# Fitting an antibody to a sigma-70 domain protein

How can a binder grip a largely helical surface where acidic side chains, lysines and nonpolar groups lie close together? Contact pushes water away, so each polar group it covers risks losing a partner. The target here is an RNA polymerase sigma-70 region 2 domain-containing protein from Candidatus Shapirobacteria, possibly one domain of it. All structures and binding outcomes are predicted from modeled complexes, not measured.

Target: MTISKQIPNNKLQNTISDEEIIKMVVAGDEEKYGKIISRYEKRLKGFIKKLIGNNLEVDDIVEDSLILAYQNLRGFDAKQQFSSWILRIAHNKTVDYIKKKKPKLVGDDEITNYELRMKTKV

Starting antibody Fv: VH: QVQLQQSGGGSVKPGGSLKLSCSASGFEGLKPRISWVRQTPEKRLEWVASMEKDDTEYYPDTVKGRFTISRDTVKNIVYLQMSSLRSEDTAMYYCVRRYSHYVYWGQGTTVTVSS VL: DVLLTQTPLSLPVSLGEQASISCRSSQSLVDSNGNTYFEWYLQKPGQSPKLLIYKVSNRYSGVPDRFSGSGSGTDFTLKISRVEAEDLGIYYCFQTLNGRATFGGGTKLEIK

In silico complex, binder last:
Amino acid sequence: MTISKQIPNNKLQNTISDEEIIKMVVAGDEEKYGKIISRYEKRLKGFIKKLIGNNLEVDDIVEDSLILAYQNLRGFDAKQQFSSWILRIAHNKTVDYIKKKKPKLVGDDEITNYELRMKTKV
Amino acid sequence: QVQLQQSGGGSVKPGGSLKLSCSASGFEGLKPRISWVRQTPEKRLEWVASMEKDDTEYYPDTVKGRFTISRDTVKNIVYLQMSSLRSEDTAMYYCVRRYSHYVYWGQGTTVTVSS
Amino acid sequence: DVLLTQTPLSLPVSLGEQASISCRSSQSLVDSNGNTYFEWYLQKPGQSPKLLIYKVSNRYSGVPDRFSGSGSGTDFTLKISRVEAEDLGIYYCFQTLNGRATFGGGTKLEIK
Repeated sequence: MTISKQIPNNKLQNTISDEEIIKMVVAGDEEKYGKIISRYEKRLKGFIKKLIGNNLEVDDIVEDSLILAYQNLRGFDAKQQFSSWILRIAHNKTVDYIKKKKPKLVGDDEITNYELRMKTKV
Repeated sequence: QVQLQQSGGGSVKPGGSLKLSCSASGFEGLKPRISWVRQTPEKRLEWVASMEKDDTEYYPDTVKGRFTISRDTVKNIVYLQMSSLRSEDTAMYYCVRRYSHYVYWGQGTTVTVSS
Repeated sequence: DVLLTQTPLSLPVSLGEQASISCRSSQSLVDSNGNTYFEWYLQKPGQSPKLLIYKVSNRYSGVPDRFSGSGSGTDFTLKISRVEAEDLGIYYCFQTLNGRATFGGGTKLEIK
């Protein structure tokens, strides 16, 4: 499959799209999800750090996000970019963390700005 | 999702050795915290080994020096090498994998140490 | 090492009643980052232990909302608001602190 313009930032796997990997995983080739983990671990870590800083729970939220995405791959709409979808999951897990620890520790404005930035990129 | 398959149990005389294996499928590319937990015939649960993501090993004093946890990250297999086994080591042994809040237990394998 | 003491050791209940299980730690379980890695497990006959509650009060995936965990520091409680037959078995508390771990001695939940 040729690289579509919807997957231009995939530096490690330019020849195979995220969406194609997801199709393989859903069809039973579960080991292929390792490529998604490899592509997204640092990206998710960076985005989460922007919201809650250099916190020990950042790695847990990254893992929660990757595992939740895996569990819900059949619900992913392949007409959308996987990158936008998994970043939305990570955002929601980060919001859950903020609410549990201190509801006002990281302001809603920071979360809202992140959401607006994601929407303009989709 | 993660599926764990244990092997390597059995019966052995005191002073003997066994190596337990725990293979996993799922989440290749994530490095879990791994541990071994045993359940005695009296139904007590006892942690006996753990390995952090950075490969730091921890053991309770009851097994330290006799048990060794290890892993083959390529094959996605975790091991428990048990040496100098005692009758008190008789138990059902579980491997446990932890990814953040997600915890996965193997089916268990029985180790019996008796004369 | 940390000792976890569960009470009671046996808890007979009628179906539909509330059950409450206590676990006390020999030392505070709050780590240097302010987290408390304290868990509750249920083991039914012939099965591996199953996680019910993690980090004191969070229900694990698929656990009914009749289960709730609470506590802080050294004192922790599991409550089952309305016991069902599926809830019978042995409950264990669990902690990890500084790379080491311990389980409580177990509480058998059984029909009165």

H: and L: mark the binder's heavy and light chains, each numbered sequentially; unprefixed residues are the target's. Each round is compared with the reference, the best design so far.

## The heavy-chain loops

Problem: What happens with H:Glu28 to Lys and H:Tyr102 to Lys?

Solution: Predicted binding is much weaker. H:Glu28 sits near the like-charged Glu31, and H:Tyr102 packs against Asp64 and Ile67. The variant cannot be placed reliably, but losing the ring may outweigh any relief of repulsion.

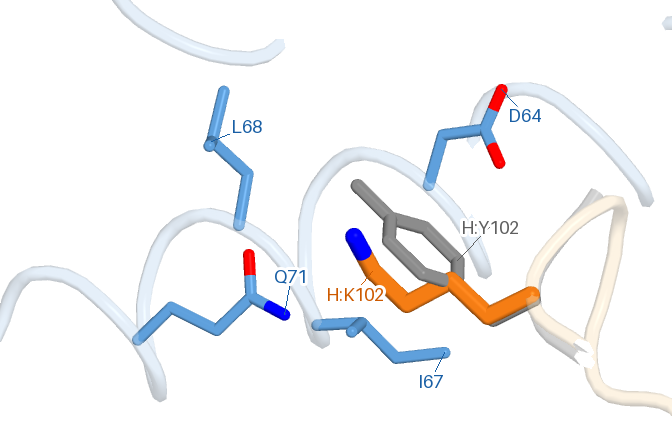
H:Tyr102 to Lys near Asp64 and Ile67, with the old side chain gray, the new one orange and target residues blue. Dashes in these pictures mark polar contacts in a single prediction; the text follows the consensus of the predictions, so the two can differ.

Problem: How does H:Phe27 to Glu fare with H:Glu28 to Leu?

Solution: This is a poorer predicted binder, with an uncertain pose. H:Phe27 rests on Ile67 and Tyr70, a nonpolar surface that probably suits a carboxylate badly.

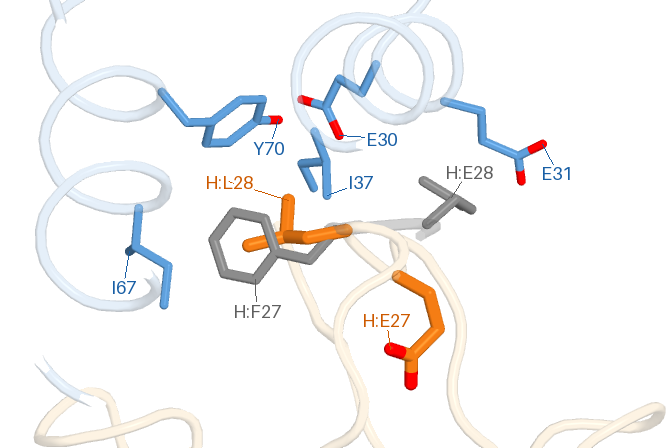
H:Phe27 to Glu and H:Glu28 to Leu near Glu31, Ile67 and Tyr70.

## CDR-L1 and its partner loops

Problem: What follows from H:Glu28 to Phe and L:Asn33 to Tyr?

Solution: Predicted binding is stronger, and this becomes the reference. H:Phe28 replaces repulsion from Glu31 with packing. Where L:Asn33 only grazes Leu56 and Lys101, tyrosine lies against Asn55 and Leu56 and hydrogen-bonds to the Asn54 backbone. L:Asn35 also gains a hydrogen bond to Tyr97. Either swap could be responsible.

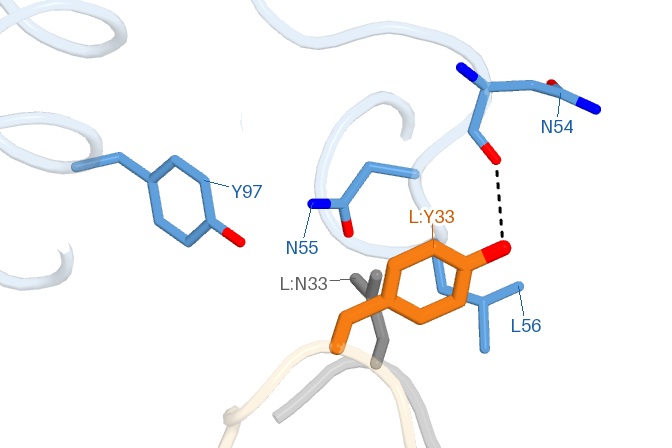
L:Asn33 to Tyr beside Asn54, Asn55 and Leu56.

Problem: What do L:Gly34 to Trp and L:Lys55 to Gln do?

Solution: They are predicted to diminish binding. Glycine only brushes Lys101, while tryptophan reaches Arg117. However, glutamine gives up the salt bridge from L:Lys55 to Glu57, and L:Asn35 switches from Tyr97 to Glu57. The new packing apparently cannot compensate.

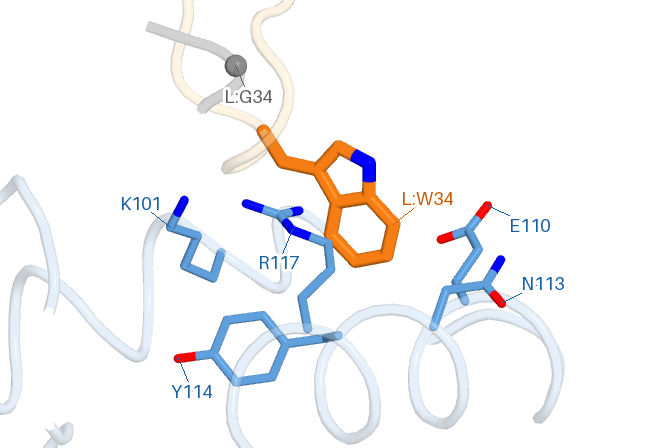
L:Gly34 to Trp near Lys101 and Arg117.

Problem: How about L:Tyr33 to Phe with L:Gly34 to Glu?

Solution: Predicted binding is about the same, so the reference stays. Phenylalanine loses the Asn54 hydrogen bond but keeps the Asn55 and Leu56 packing and gains a backbone hydrogen bond with Lys101. L:Glu34, like glycine, hardly meets Lys101. The ring seems more important than its hydroxyl.

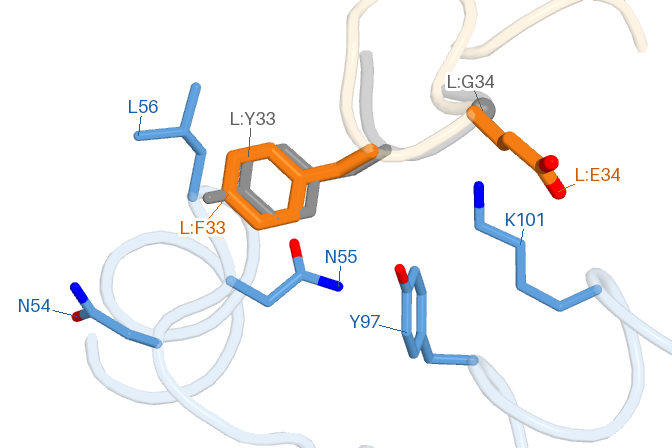
L:Tyr33 to Phe and L:Gly34 to Glu near Asn55, Leu56 and Lys101.

## Around the acidic helix

Problem: What comes of H:Ser100 to Tyr and L:Asn35 to Leu?

Solution: Predicted binding is far weaker, and no dependable pose emerges. H:Ser100 nestles against Asp60, hydrogen-bonding to Asp64 and, through backbone, to Glu63. Tyrosine may be too bulky there, and leucine cannot reproduce the hydrogen bond from L:Asn35 to Tyr97.

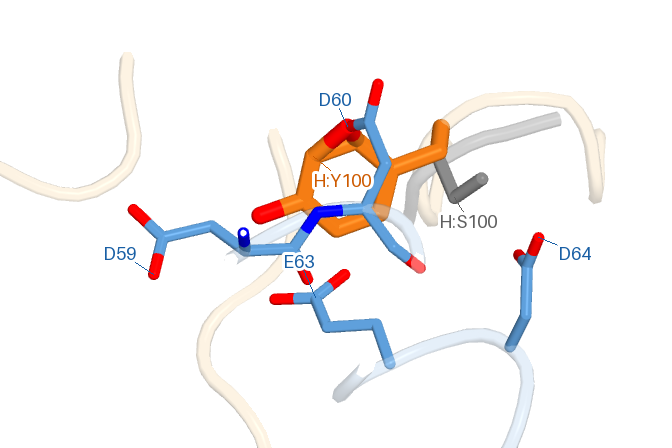
H:Ser100 to Tyr near Asp60, Glu63 and Asp64.

Problem: Consider H:Tyr99 to Lys with H:Tyr102 to Val. What changes?

Solution: The result is a poorer predicted binder. Both CDR-H3 tyrosines pack on Ile67 in the reference. In the shifted pose, lysine pairs with Asp64, valine meets Leu105 and H:Arg97 pairs with Glu63, but H:Ser100 loses its hydrogen bonds. New salt bridges seem a poor trade for the original fit.

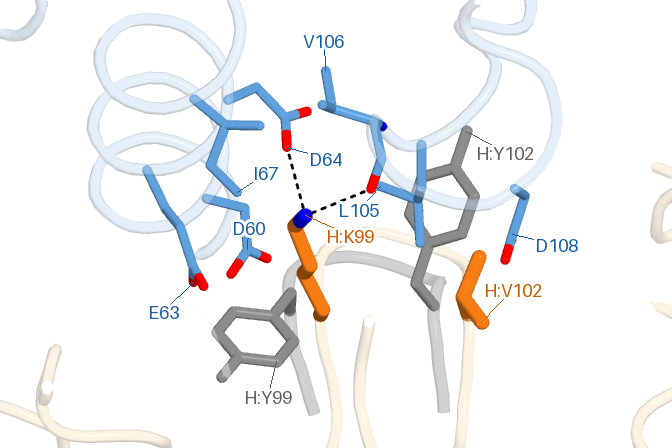
H:Tyr99 to Lys and H:Tyr102 to Val near Asp64, Ile67 and Leu105.

Problem: What is the effect of H:Glu52 to Gln and L:Tyr60 to Phe?

Solution: The pair is predicted to boost binding and is carried forward. Neither position touches the target consistently, before or after. The pose moves and H:Leu30 leaves Ile67, but the contacts do not explain the gain.

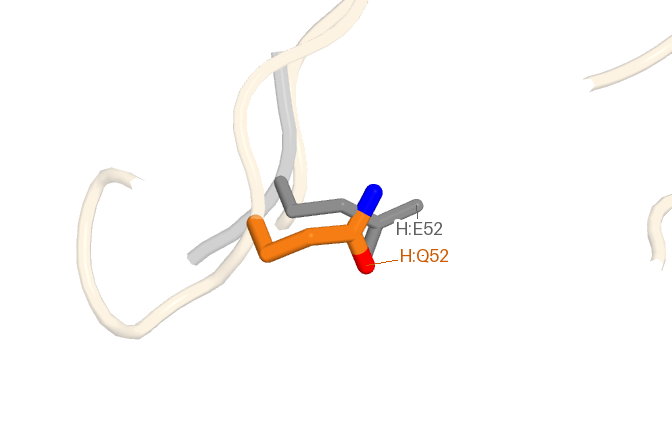
H:Glu52 to Gln, with no target residue close enough to draw.

Problem: How do H:Arg33 to His and L:Tyr33 to Thr fare?

Solution: Predicted binding is much weaker. Histidine, shorter and mostly neutral, loses arginine's salt bridges to Asp60 and Glu63. Threonine keeps only Leu56, giving up tyrosine's contacts with Asn54, Asn55 and Lys101. The pose shifts, and either loss could matter.

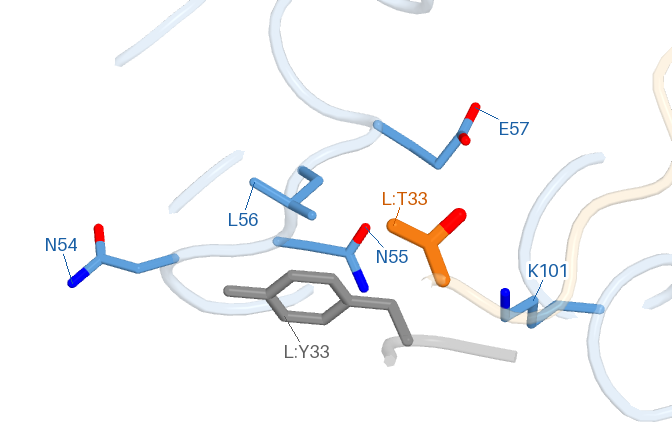
L:Tyr33 to Thr beside Asn54, Asn55 and Leu56.

Problem: What happens with H:Lys53 to Arg and L:Asn58 to Asp?

Solution: This better predicted binder becomes the reference. Lysine bridges Glu41 and Glu63, whereas arginine's broad charged group engages Asp59, Asp60 and Glu63. Aspartate turns a hydrogen bond with Lys100 into a salt bridge. As the pose adjusts, H:Phe27 gains Leu66, and H:Phe28 gains Glu30 and Tyr33. Matching local charge plausibly helps at both sites.

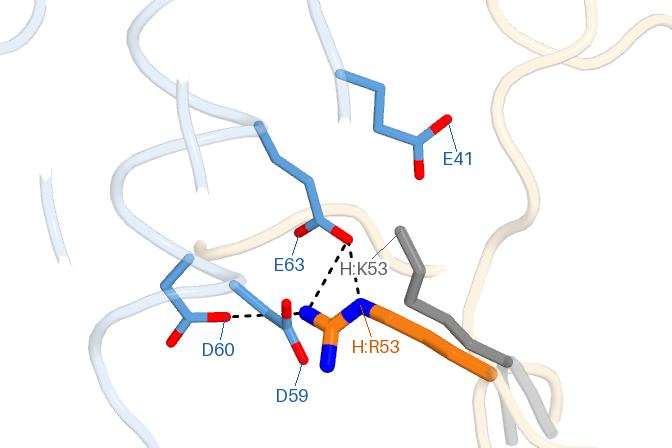
H:Lys53 to Arg among Glu41, Asp59, Asp60 and Glu63.

Problem: What follows from H:Phe28 to Tyr and H:Arg33 to Tyr?

Solution: They are predicted to diminish binding sharply. H:Phe28 packs across Glu30, Glu31, Tyr33, Ile37 and Tyr70, but tyrosine merely skims Gly34 and Ile37, perhaps because its hydroxyl fits poorly. The salt bridge from H:Arg33 to Asp60 also vanishes, and H:Phe27 loses packing.

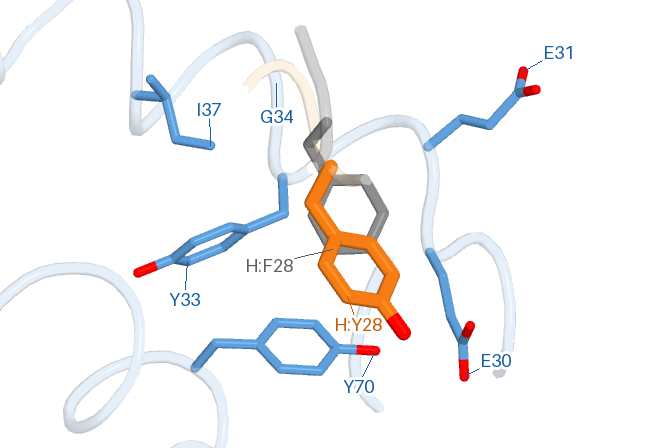
H:Phe28 to Tyr near Glu31, Tyr33, Gly34 and Ile37.

Problem: What about H:Ser100 to Glu with L:Asp31 to Glu?

Solution: This is a far poorer predicted binder, without a trustworthy pose. L:Asp31 only grazes Leu56, so suspicion falls on replacing the hydrogen-bonding serine with a larger, negative group among Asp60, Glu63 and Asp64.

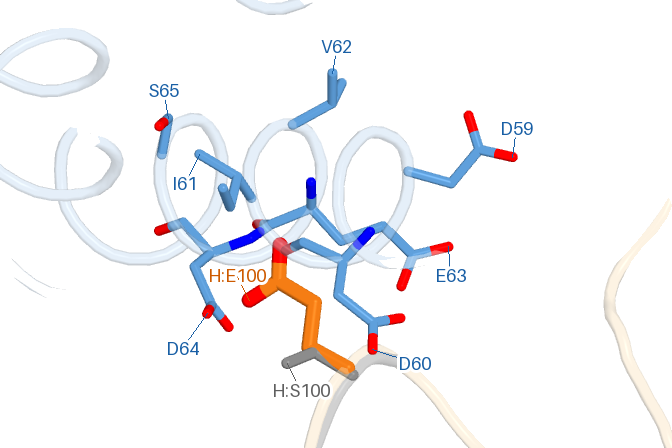
H:Ser100 to Glu near Asp60, Glu63 and Asp64.

## The nonpolar patch and the light-chain contacts

Problem: What do H:Phe27 to Ile and H:Tyr102 to Glu do?

Solution: Predicted binding is much weaker. Phenylalanine spans Tyr33, Ile37, Leu66, Ile67 and Tyr70; isoleucine keeps just Tyr33 and Ile67. H:Glu102 loses tyrosine's hold on Ile67, and H:Phe28 slips off Tyr33 and Tyr70. Salt bridges gained elsewhere apparently cannot replace this packing.

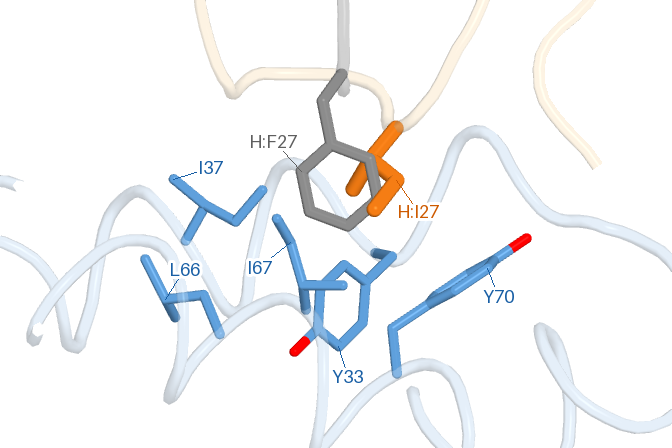
H:Phe27 to Ile near Tyr33, Leu66, Ile67 and Tyr70.

Problem: How does H:Leu30 to Ile fare with L:Tyr37 to Ser?

Solution: The pair is predicted to diminish binding greatly. Isoleucine retains leucine's contacts with Ile37, Glu63 and Leu66 but loses Glu41, and H:Phe28 sheds packing. Serine, probably too short, loses tyrosine's hydrogen bond to Glu57.

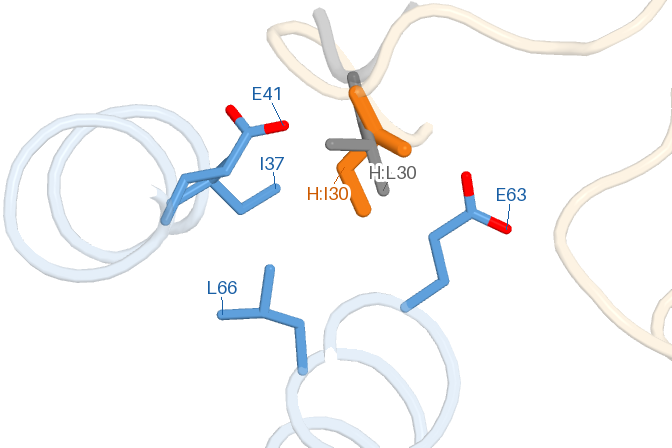
H:Leu30 to Ile near Ile37, Glu41, Glu63 and Leu66.

Problem: What comes of H:Phe27 to Leu and H:Phe28 to Val?

Solution: Predicted binding is far weaker. Of the broad surface the rings cover, leucine keeps only Ile67 and valine holds nothing steadily. H:Leu30 also trades Glu41 and Leu66 for Ile67. Hydrophobicity alone seems insufficient without the rings' size and shape.

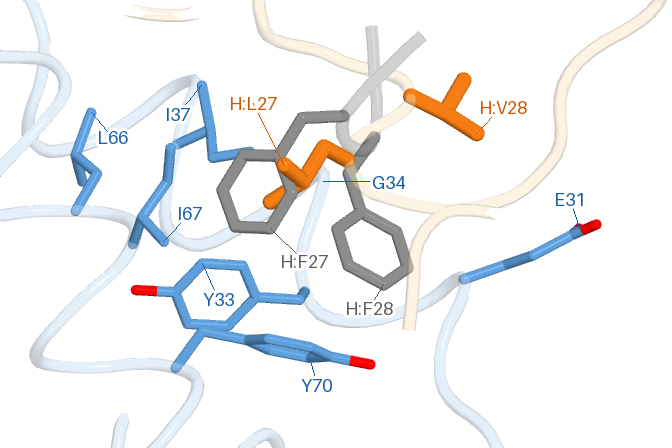
H:Phe27 to Leu and H:Phe28 to Val near Tyr33, Ile37, Ile67 and Tyr70.

Problem: What happens with H:Leu30 to Asn and L:Asp58 to Tyr?

Solution: The variant is a much poorer predicted binder, and its placement is unresolved. A polar amide likely suits Ile37 and Leu66 less than leucine does, while tyrosine lacks the charge that pairs with Lys100.

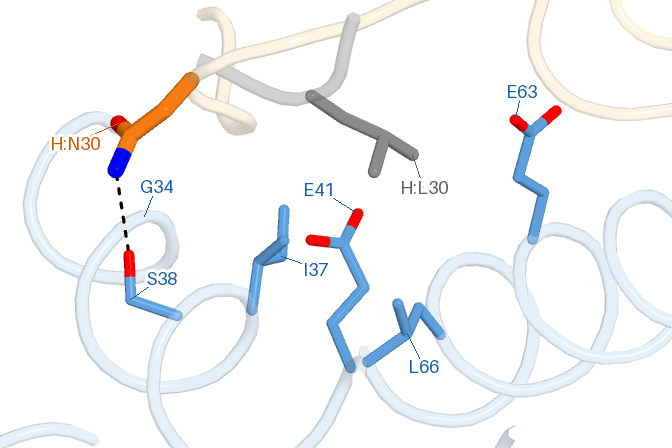
H:Leu30 to Asn near Ile37, Glu41 and Leu66.

Problem: What is the effect of H:Tyr102 to Phe and L:Asp58 to Ser?

Solution: Predicted binding is weaker. Phenylalanine still packs on Ile67, but serine reduces the Lys100 salt bridge to a hydrogen bond, and H:Phe27 loses Ile37, Leu66 and Ile67. The lost charge may contribute, though neither swap is tested alone.

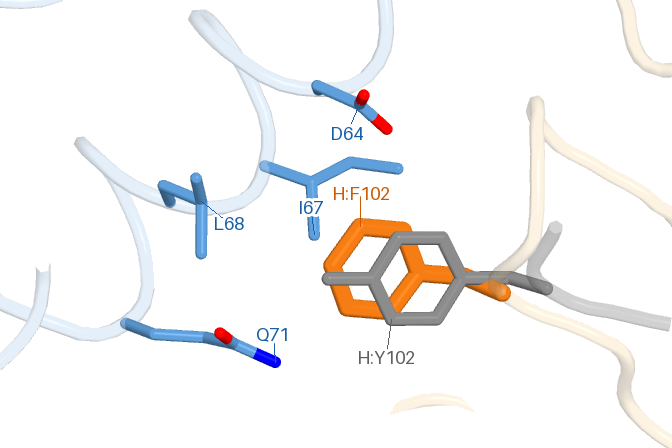
H:Tyr102 to Phe near Asp64 and Ile67.

## What this target wants

The best design carries H:Glu28 to Phe, H:Glu52 to Gln, H:Lys53 to Arg, L:Asn33 to Tyr, L:Asn58 to Asp and L:Tyr60 to Phe. It is a far better predicted binder than the start, with a confidently modeled interface.

Final design: VH: QVQLQQSGGGSVKPGGSLKLSCSASGFFGLKPRISWVRQTPEKRLEWVASMQRDDTEYYPDTVKGRFTISRDTVKNIVYLQMSSLRSEDTAMYYCVRRYSHYVYWGQGTTVTVSS VL: DVLLTQTPLSLPVSLGEQASISCRSSQSLVDSYGNTYFEWYLQKPGQSPKLLIYKVSDRFSGVPDRFSGSGSGTDFTLKISRVEAEDLGIYYCFQTLNGRATFGGGTKLEIK

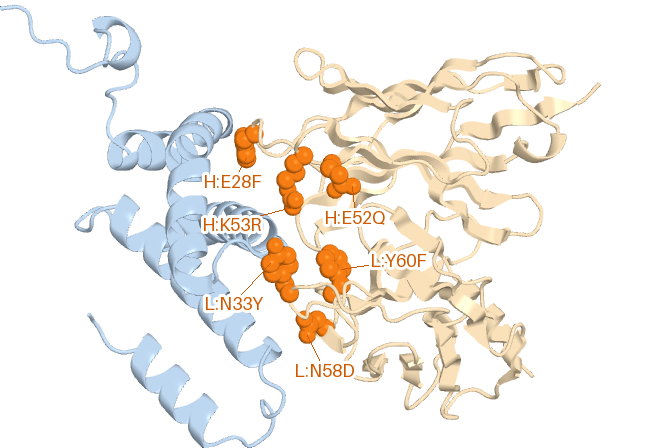
The final complex, target pale blue and binder pale orange, with changed side chains as orange spheres.

Because swaps come in pairs, single-position preferences are inferences. The predictions favor H:Phe27, H:Phe28 and H:Leu30 over the patch formed by Tyr33, Ile37, Leu66, Ile67 and Tyr70, with H:Tyr102 on Ile67. Along the acidic stretch from Asp59 to Asp64, they favor arginines at H:33 and H:53, tyrosine at H:99 and a small, hydrogen-bonding serine at H:100.

On the light chain, they favor a ring at L:33 against Asn55 and Leu56, L:Asn35 beside Tyr97, L:Tyr37 and L:Lys55 facing Glu57, and L:Asp58 facing Lys100. They disfavor shrinking or charging the packing rings, enlarging H:Ser100, and removing these salt bridges.